A tryptophan on a short helix, with a second tryptophan in the loop just before it, marked the site on the target, a minor tail protein from the tailed phages (Caudoviricetes). The binder was a nanobody of 119 residues, mutated in steps, with each variant made from the running best and compared against it. All structures and effects on binding were computed, and none has been tested by experiment.

Target sequence: MSLEEVENTRMIRTEHGWIPEPELDPAWPDLVKLRWNAALIRDETGLSVTVHEANYSIGGVQQTGWYSVRLRYGMTSSVSVAHSYDSAWTYLNGIRAGAQAVQNQ

Starting nanobody: QVQLVESGGGLVQAGGTLKLSCAASGSISSLLIEAWYRQAPGKQRELVASIFDGGDTYYADSVKGRFTISKDNAENTLYLRMNSLKPEDTAVYYCKAYGSENGGPGAYWGQGTQVTVSS

Computed backbone of the complex, before any changes:
């Protein structure tokens, strides 16, 4: 990876230091991309994070392209509001960053 | 290193059923995503179905309701059951796994298995 690619690439923290975020498979639809990010968070942090299509309707018509993020804590869980793809992606990365900050104390 | 081997392809008449297998072997700490892709002659490779480590699945619209992805964790084998096959399903089918090893995340492809659906 070139120096220019490093400057424009999101970095994630691992036990081996900072690495570039692995490229998404261009054949993936948005839901699969989000679920891949969630799978990485589960592997990196142990948090039980999942992504689902949100039940979001306007005038009784189900809208596509909206997502919710579920985070489980033992017997309880939280579910986010409906997010667009970009918002859901950012929300997941916030979960990762928060968990990594706690684990590095 | 991870090695993926597909099997179960072949020639079948329209309306028929096939079950593809993808056996994974080698040093794997975890598989996070497993998927089937297909590539028809002269077309781009497309995602058919995926299964995640939490059990959630995804299906392309063209196969939803006809194909089922599943995993046998004891045998470390990914399956694709294809019902109601159509000539349009003719393609080379590939499995892909995304997992982690010592040294970080990695992705692995199988060599592919041919599925041919006749009219």
């Amino acid at each position: 990876m070139s120096l220019e690619e490093v400057e424009n690439t999101r970095m994630i923290r691992t036990e081996h230091g900072w690495i570039p975020e692995p490229e998404l498979d261009p054949a993936w639809p948005d839901l699969v991309k989000l679920r891949w990010n969630a799978a990485l968070i589960r592997d990196e942090t142990g948090l039980s994070v999942t992504v689902h299509e949100a039940n979001y309707s306007i005038g009784g018509v189900q809208q596509t392209g909206w997502y919710s993020v579920r985070l489980r804590y033992g017997m309880t869980s939280s579910v986010s509001v409906a997010h667009s793809y970009d918002s859901a992606w950012t929300y997941l990365n916030g979960i990762r960053a928060g968990a990594q900050a706690v684990q590095n104390q | 290193q991870v090695q993926l081997v597909e099997s179960g392809g072949g020639l079948v008449q329209a309306g028929g059923t096939l079950k593809l297998s993808c056996a994974a072997s080698g040093s794997i700490s975890s598989l996070l995503i497993e998927a089937w892709y297909r590539q028809a002659p002269g077309k781009q490779r497309e995602l058919v179905a995926s299964i995640f480590d939490g059990g959630d699945t995804y299906y392309a619209d063209s196969v939803k309701g006809r194909f089922t992805i599943s995993k046998d964790n004891a045998e470390n084998t990914l399956y694709l059951r294809m019902n109601s096959l159509k000539p349009e399903d003719t393609a080379v089918y590939y499995c892909k796994a995304y997992g982690s090893e010592n040294g970080g995340p990695g992705a692995y492809w199988g060599q592919g298995t041919q599925v041919t659906v006749s009219s």

Residues are numbered sequentially along each chain, not by an antibody scheme, and mutations always refer to the binder.

The target's helix presented a hydrophobic face, including V32 and W36, bordered by charged R35, R42 and D43. In the starting model, binder I33 in CDR1 lay against target W28 and W36, while F52 and Y58 in CDR2 covered target V32. Binder D53 formed a salt bridge with target R42, and binder Y37 and K96 made polar contacts with target D25.

The first step combined S100H and G103T in CDR3, and the predicted strength of binding shrank. Binder S100 had only grazed target D43, and G103 had made no lasting contact. The variant could not be placed reliably on the target, so neither mutation could be singled out as the cause.

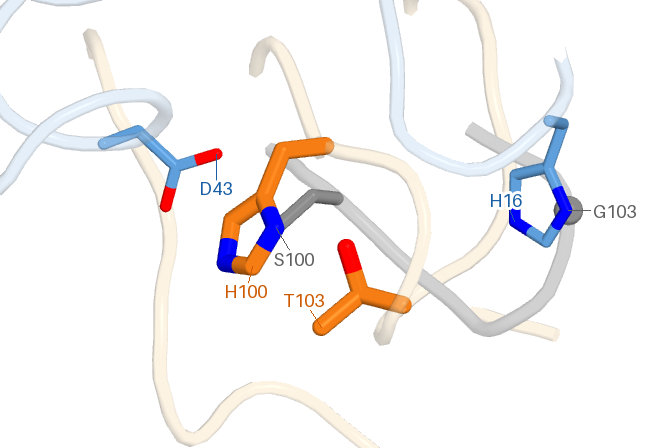
S100H and G103T near target H16 and D43, with old side chains in gray, new ones in orange and target residues in blue. Only one of the repeated predictions is pictured each time, with dashes for its possible hydrogen bonds; a bond that most other predictions lack is treated as absent in the text.

With S50Q in CDR2, the binder was predicted to bind less strongly. The small serine had brushed target V32, and the glutamine variant had no dependable pose. A longer polar side chain may have been hard to accommodate beside this hydrophobic patch.

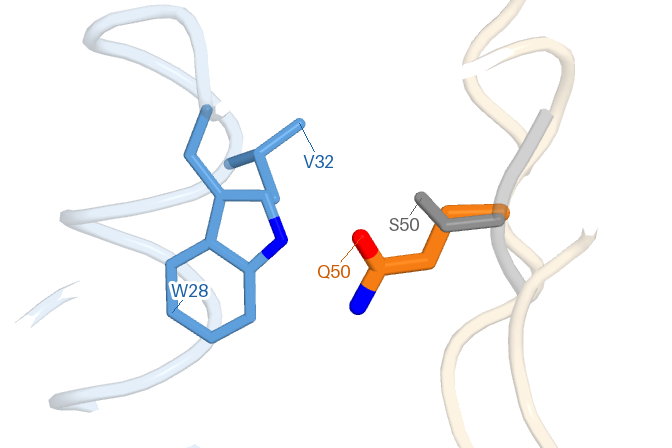
S50Q beside target W28 and V32.

One would expect the next variant, I33R in CDR1, to bind more weakly than the running best. Isoleucine had rested against target W28 and W36, whereas arginine left the binding geometry uncertain. Arginine can stack on aromatic rings, but here the cost of burying its charge probably outweighed any such benefit.

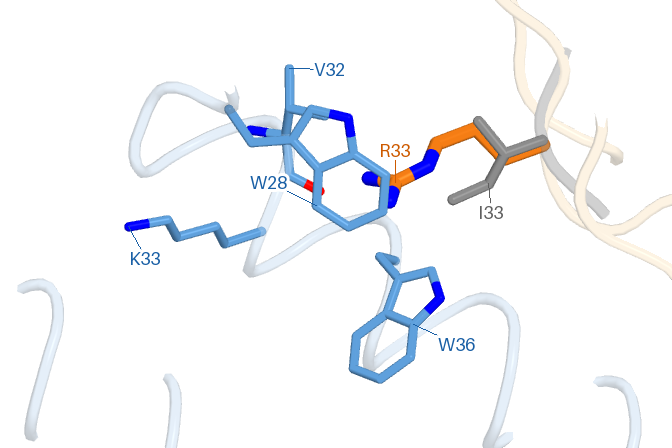
I33R among target W28, V32, K33 and W36.

The pairing of D56I in CDR2 with G104N in CDR3 was assessed next, and the computed verdict was detrimental. Binder D56 had lain along target R35, while G104 had no regular partner. Losing an acid beside an arginine was a plausible cause, but the pose was unresolved and the glycine mutation could also have contributed.

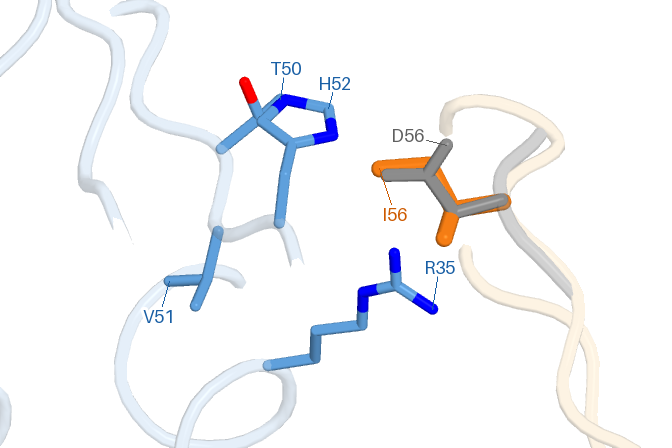
D56I near target R35, T50, V51 and H52.

Judged against the running best, the variant with G103Y and P105R in CDR3 had a firmer predicted hold. Where glycine had offered no steady contact, Y103 lay against target I19 and P20 and made a backbone-to-backbone hydrogen bond with E23. Proline had only skimmed target I19, but R105 reached M1, formed a salt bridge with E23 and hydrogen-bonded to the backbone of E21.

The pose also shifted, bringing binder L32 against target A39 and L40. An aromatic ring suited the nonpolar surface and an arginine suited the glutamate, though their contributions could not be separated. Both mutations were carried forward.

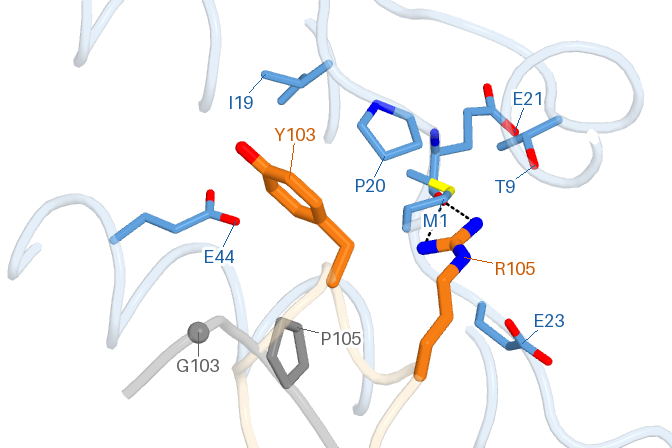
G103Y and P105R near target M1, I19, P20, E21 and E23.

For the variant with S50E in CDR2 and Y103R in CDR3, the predicted strength of binding fell. No trustworthy pose emerged. One mutation put a charge beside target V32, and the other removed the ring that had covered target I19 and P20, so either could have been responsible.

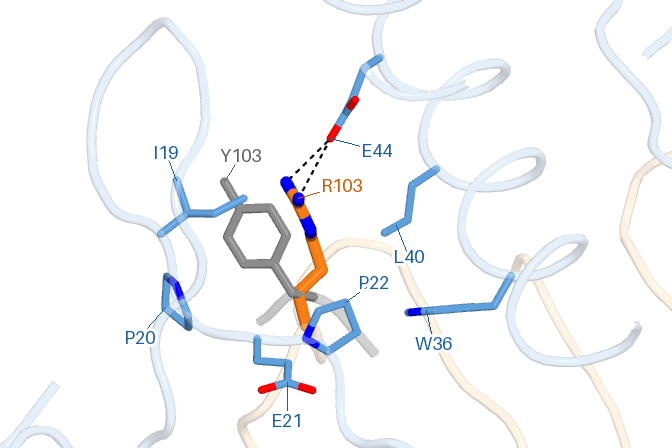
Y103R near target I19, P20, E21 and P22.

When Y98F and S100L were introduced together in CDR3, the binder was predicted to bind far less strongly. In the running best, Y98 had touched target D25, W28 and W36 and hydrogen-bonded to D25 and W28, while S100 had hydrogen-bonded to target D43. Each mutation removed a hydroxyl, and the variant could not be docked with confidence. Lost hydrogen bonds were a reasonable explanation, as was the bulk of leucine in place of serine.

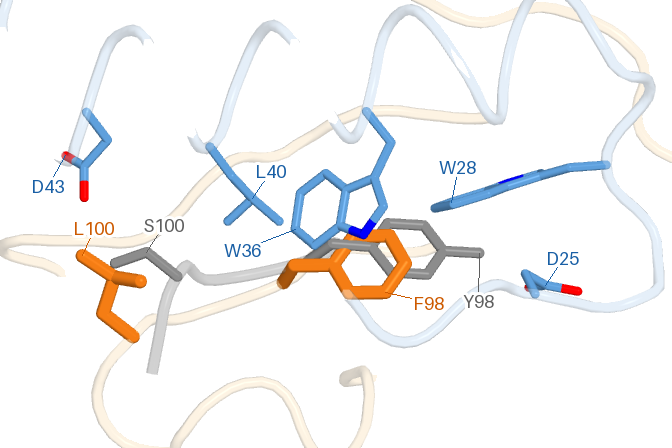
Y98F and S100L with target D25, W28, W36, L40 and D43.

One would expect L32I in CDR1 to weaken binding relative to the running best. Leucine had spanned target W36, A39, L40 and D43, but isoleucine kept only L40. Binder Y98 also lost target W36, and binder Y103 touched T14 while giving up P20 and its backbone bond to E23. Isoleucine branches closer to the backbone than leucine, which may have spoiled the fit against the helix.

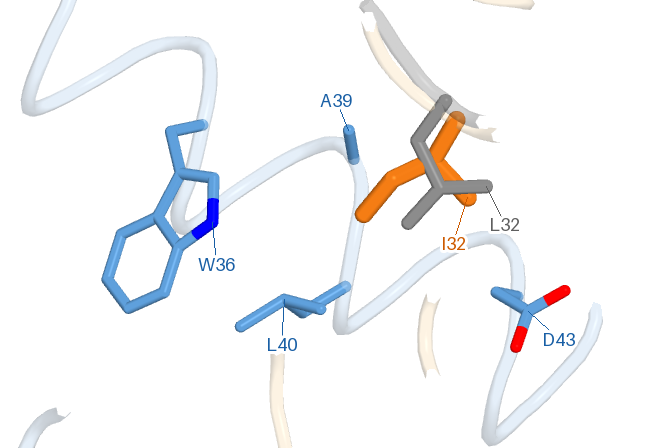
L32I facing target W36, A39, L40 and D43.

The next step joined I33V in CDR1 with G54D in CDR2, and the computed verdict was beneficial. The shorter valine kept target W36 but no longer reached W28. Glycine had scarcely met target R42, whereas D54 lay against it and formed a salt bridge. Elsewhere, binder F52 gained target W36 and binder R105 lost its bond to the E21 backbone. The new charge pair was an attractive explanation, although it was never tested alone. Both mutations entered the running best.

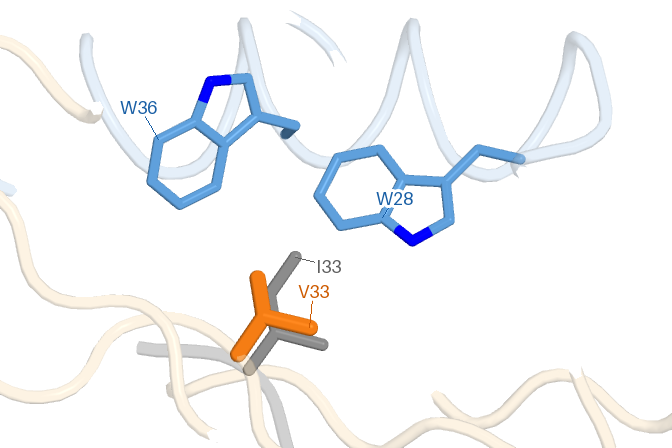
I33V beside target W28 and W36.

Against that design, the modeled hold of the V33M variant was firmer. Valine had touched only target W36, but methionine reached W28, V32 and W36, and binder F52 gained target A39. A long, flexible, uncharged side chain apparently filled the space by the tryptophans better than valine, without the charge that arginine had brought. M33 was kept.

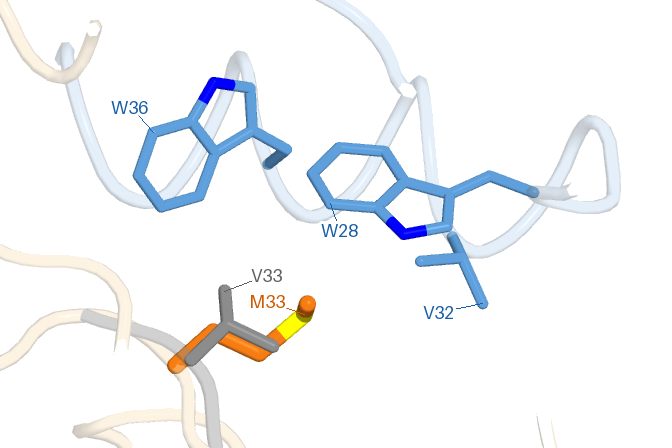
V33M among target W28, V32 and W36.

For the variant with S30N in CDR1 and A107P in CDR3, the predicted strength of binding persisted. Asparagine, like serine, only grazed target D43, and position 107 had no consistent contact with either side chain. Binder Y103 picked up target L40 without an evident benefit, and the running best stayed unchanged.

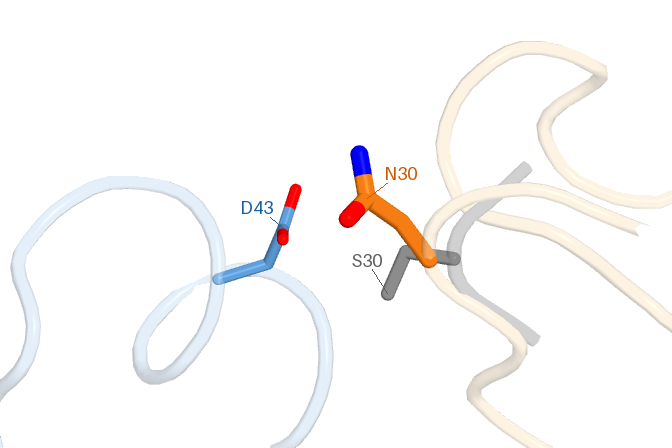
S30N near target D43.

When L32I was applied to the design now carrying M33 and D54, the binder was predicted to bind less strongly. This time isoleucine retained target W36, A39 and D43 but missed L40. The details differed from the earlier attempt, yet it again covered less of the helix than leucine.

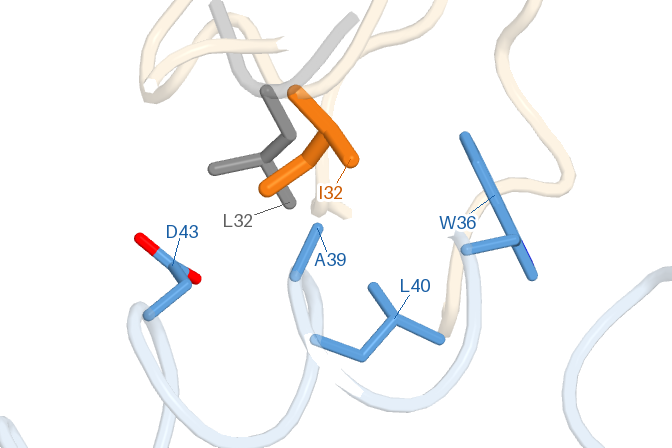
L32I against target W36, A39, L40 and D43.

One would expect the G104V variant in CDR3 to bind about as tightly as the running best. Glycine had been at the fringe of target W36, and valine found no stable partner. The added hydrophobic surface seemed to have nothing to cover, and the mutation was not retained.

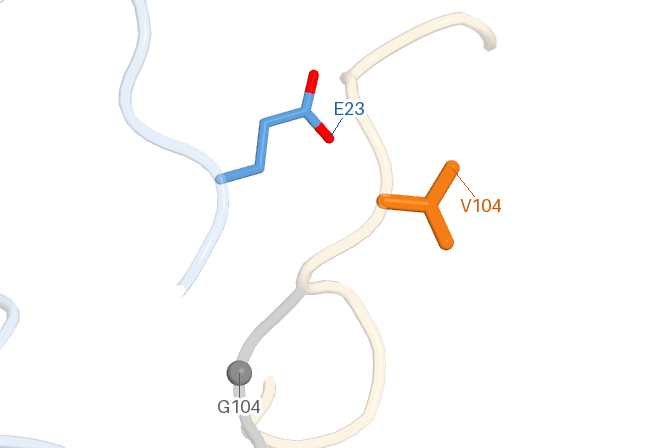
G104V near target E23.

S30N was then assessed alone, and the computed verdict was inconsequential. Both small polar side chains made only glancing contact with target D43, consistent with a position at the rim of the interface. Serine stayed.

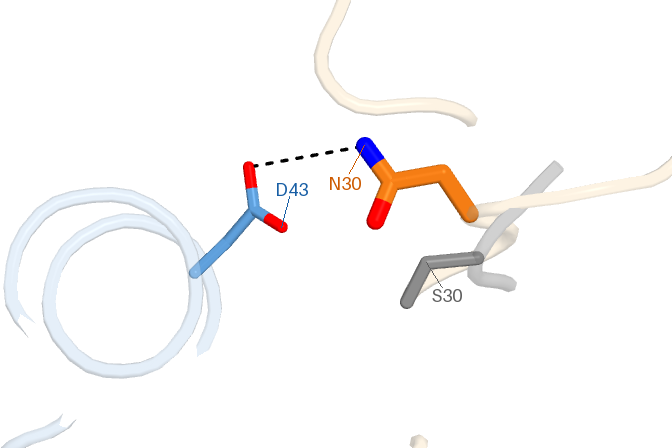
S30N alone, beside target D43.

Judged against the running best, the L32H variant had a looser predicted hold. Histidine still met target W36, A39 and D43 but lost L40. Its flat, polar ring was probably a poorer match than leucine for this largely nonpolar stretch of helix.

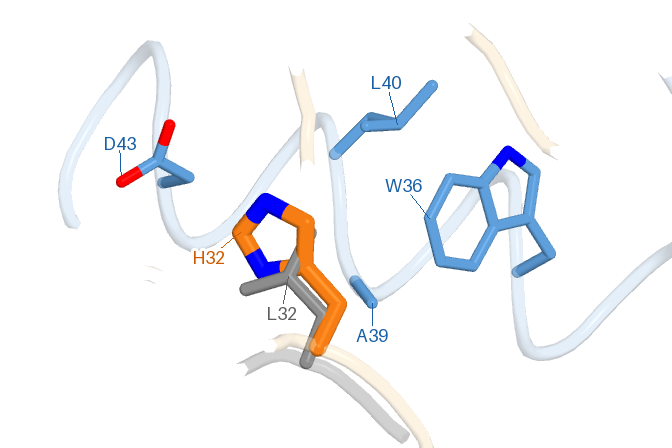
L32H facing target W36, A39, L40 and D43.

For S30N combined with L32I, the predicted strength of binding declined. N30 remained marginal to target D43, while I32 touched W36, A39 and L40 but not D43. New contacts from binder L47 to target P29 and from binder Y103 to target P22 did not compensate. Since S30N alone had been neutral and L32I alone unfavorable, isoleucine was the likelier cause.

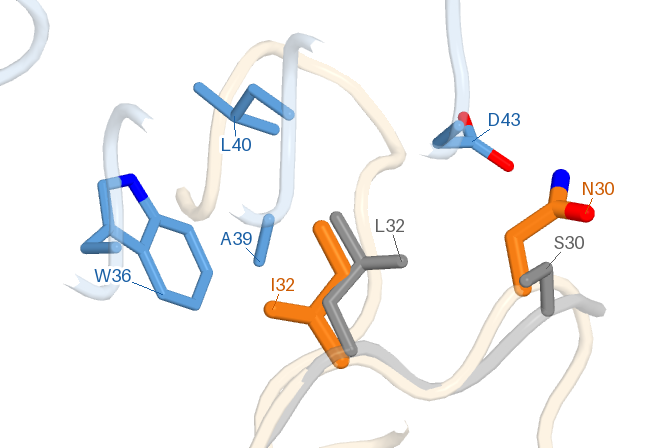
S30N and L32I with target W36, A39, L40 and D43.

With Y98M in CDR3, the binder was predicted to bind about as strongly as before. By this stage Y98 lay against target W28 and W36 without its earlier hydrogen bonds, and methionine preserved both contacts. Binder D54 gained target T50, while binder M33 lost V32. Nonpolar contact apparently sufficed in this background, a caution against blaming Y98F alone for the earlier large drop. Tyrosine remained in the running best.

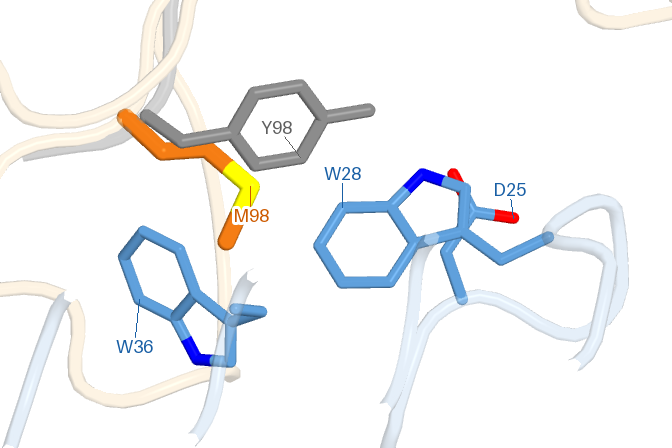
Y98M beside target D25, W28 and W36.

One would expect the variant with D56P and T57Y in CDR2 to bind more weakly than the running best. Proline still touched target R35 but could not make the salt bridge that D56 now formed. Position 57 kept its backbone hydrogen bond to R35, an interaction that needs no particular side chain. The lost charge pair was a likely cause, though proline's rigidity or tyrosine's bulk may also have mattered.

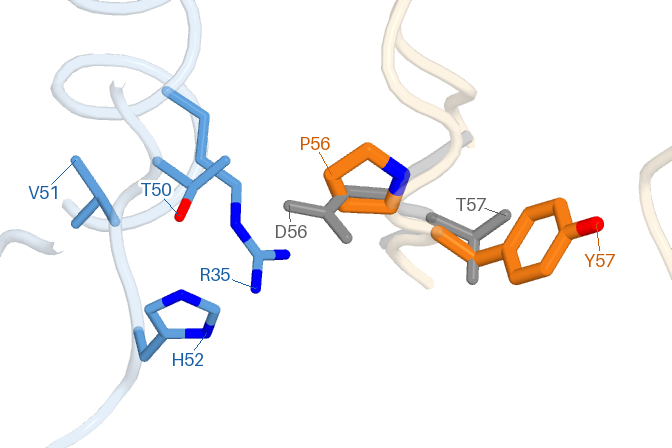
D56P and T57Y near target R35, T50, V51 and H52.

The best design overall was the one reached with V33M, which differed from the start by I33M, G54D, G103Y and P105R. It was predicted to bind far better than the starting nanobody, with moderate confidence in the modeled interface. In that model, binder Y103 lay against target H16 and I19 and hydrogen-bonded to H16, while R105 was no longer among the main contacts.

Final nanobody: QVQLVESGGGLVQAGGTLKLSCAASGSISSLLMEAWYRQAPGKQRELVASIFDDGDTYYADSVKGRFTISKDNAENTLYLRMNSLKPEDTAVYYCKAYGSENYGRGAYWGQGTQVTVSS

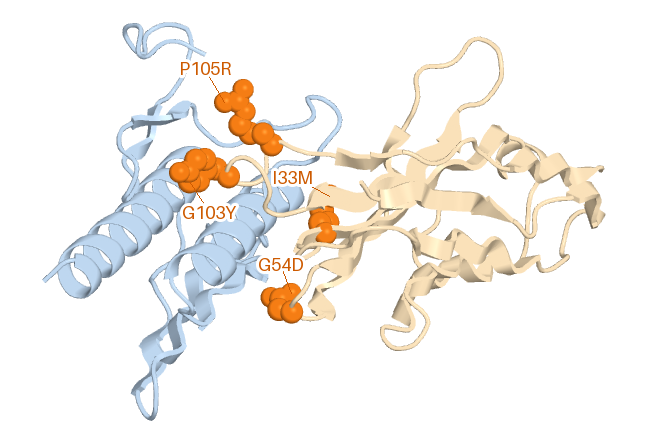
The final complex, with the target in pale blue, the binder in pale orange and the side chains that differ from the start as orange spheres.

For this target, the predictions favored close nonpolar coverage of W28, V32, W36, A39 and L40. On the binder, that meant leucine at 32, methionine at 33 and either tyrosine or methionine at 98, supported by the unmutated L47, F52 and Y58. At the edges, the favored design paired binder D53 and D54 with target R42 and binder D56 with target R35, and kept the hydrogen bonds from binder Y37 to target D25 and W28. Tyrosine at binder 103, favored together with arginine at 105, extended the interface to target H16 and I19.

The mutations tried at binder positions 30, 104 and 107 offered no predicted gain. The predictions argued against arginine at 33, isoleucine or histidine at 32, and glutamine in place of the small serine at 50. Less directly, because the evidence came from paired mutations, they also favored keeping the acid at 56, the serine at 100 and the aromatic ring at 103.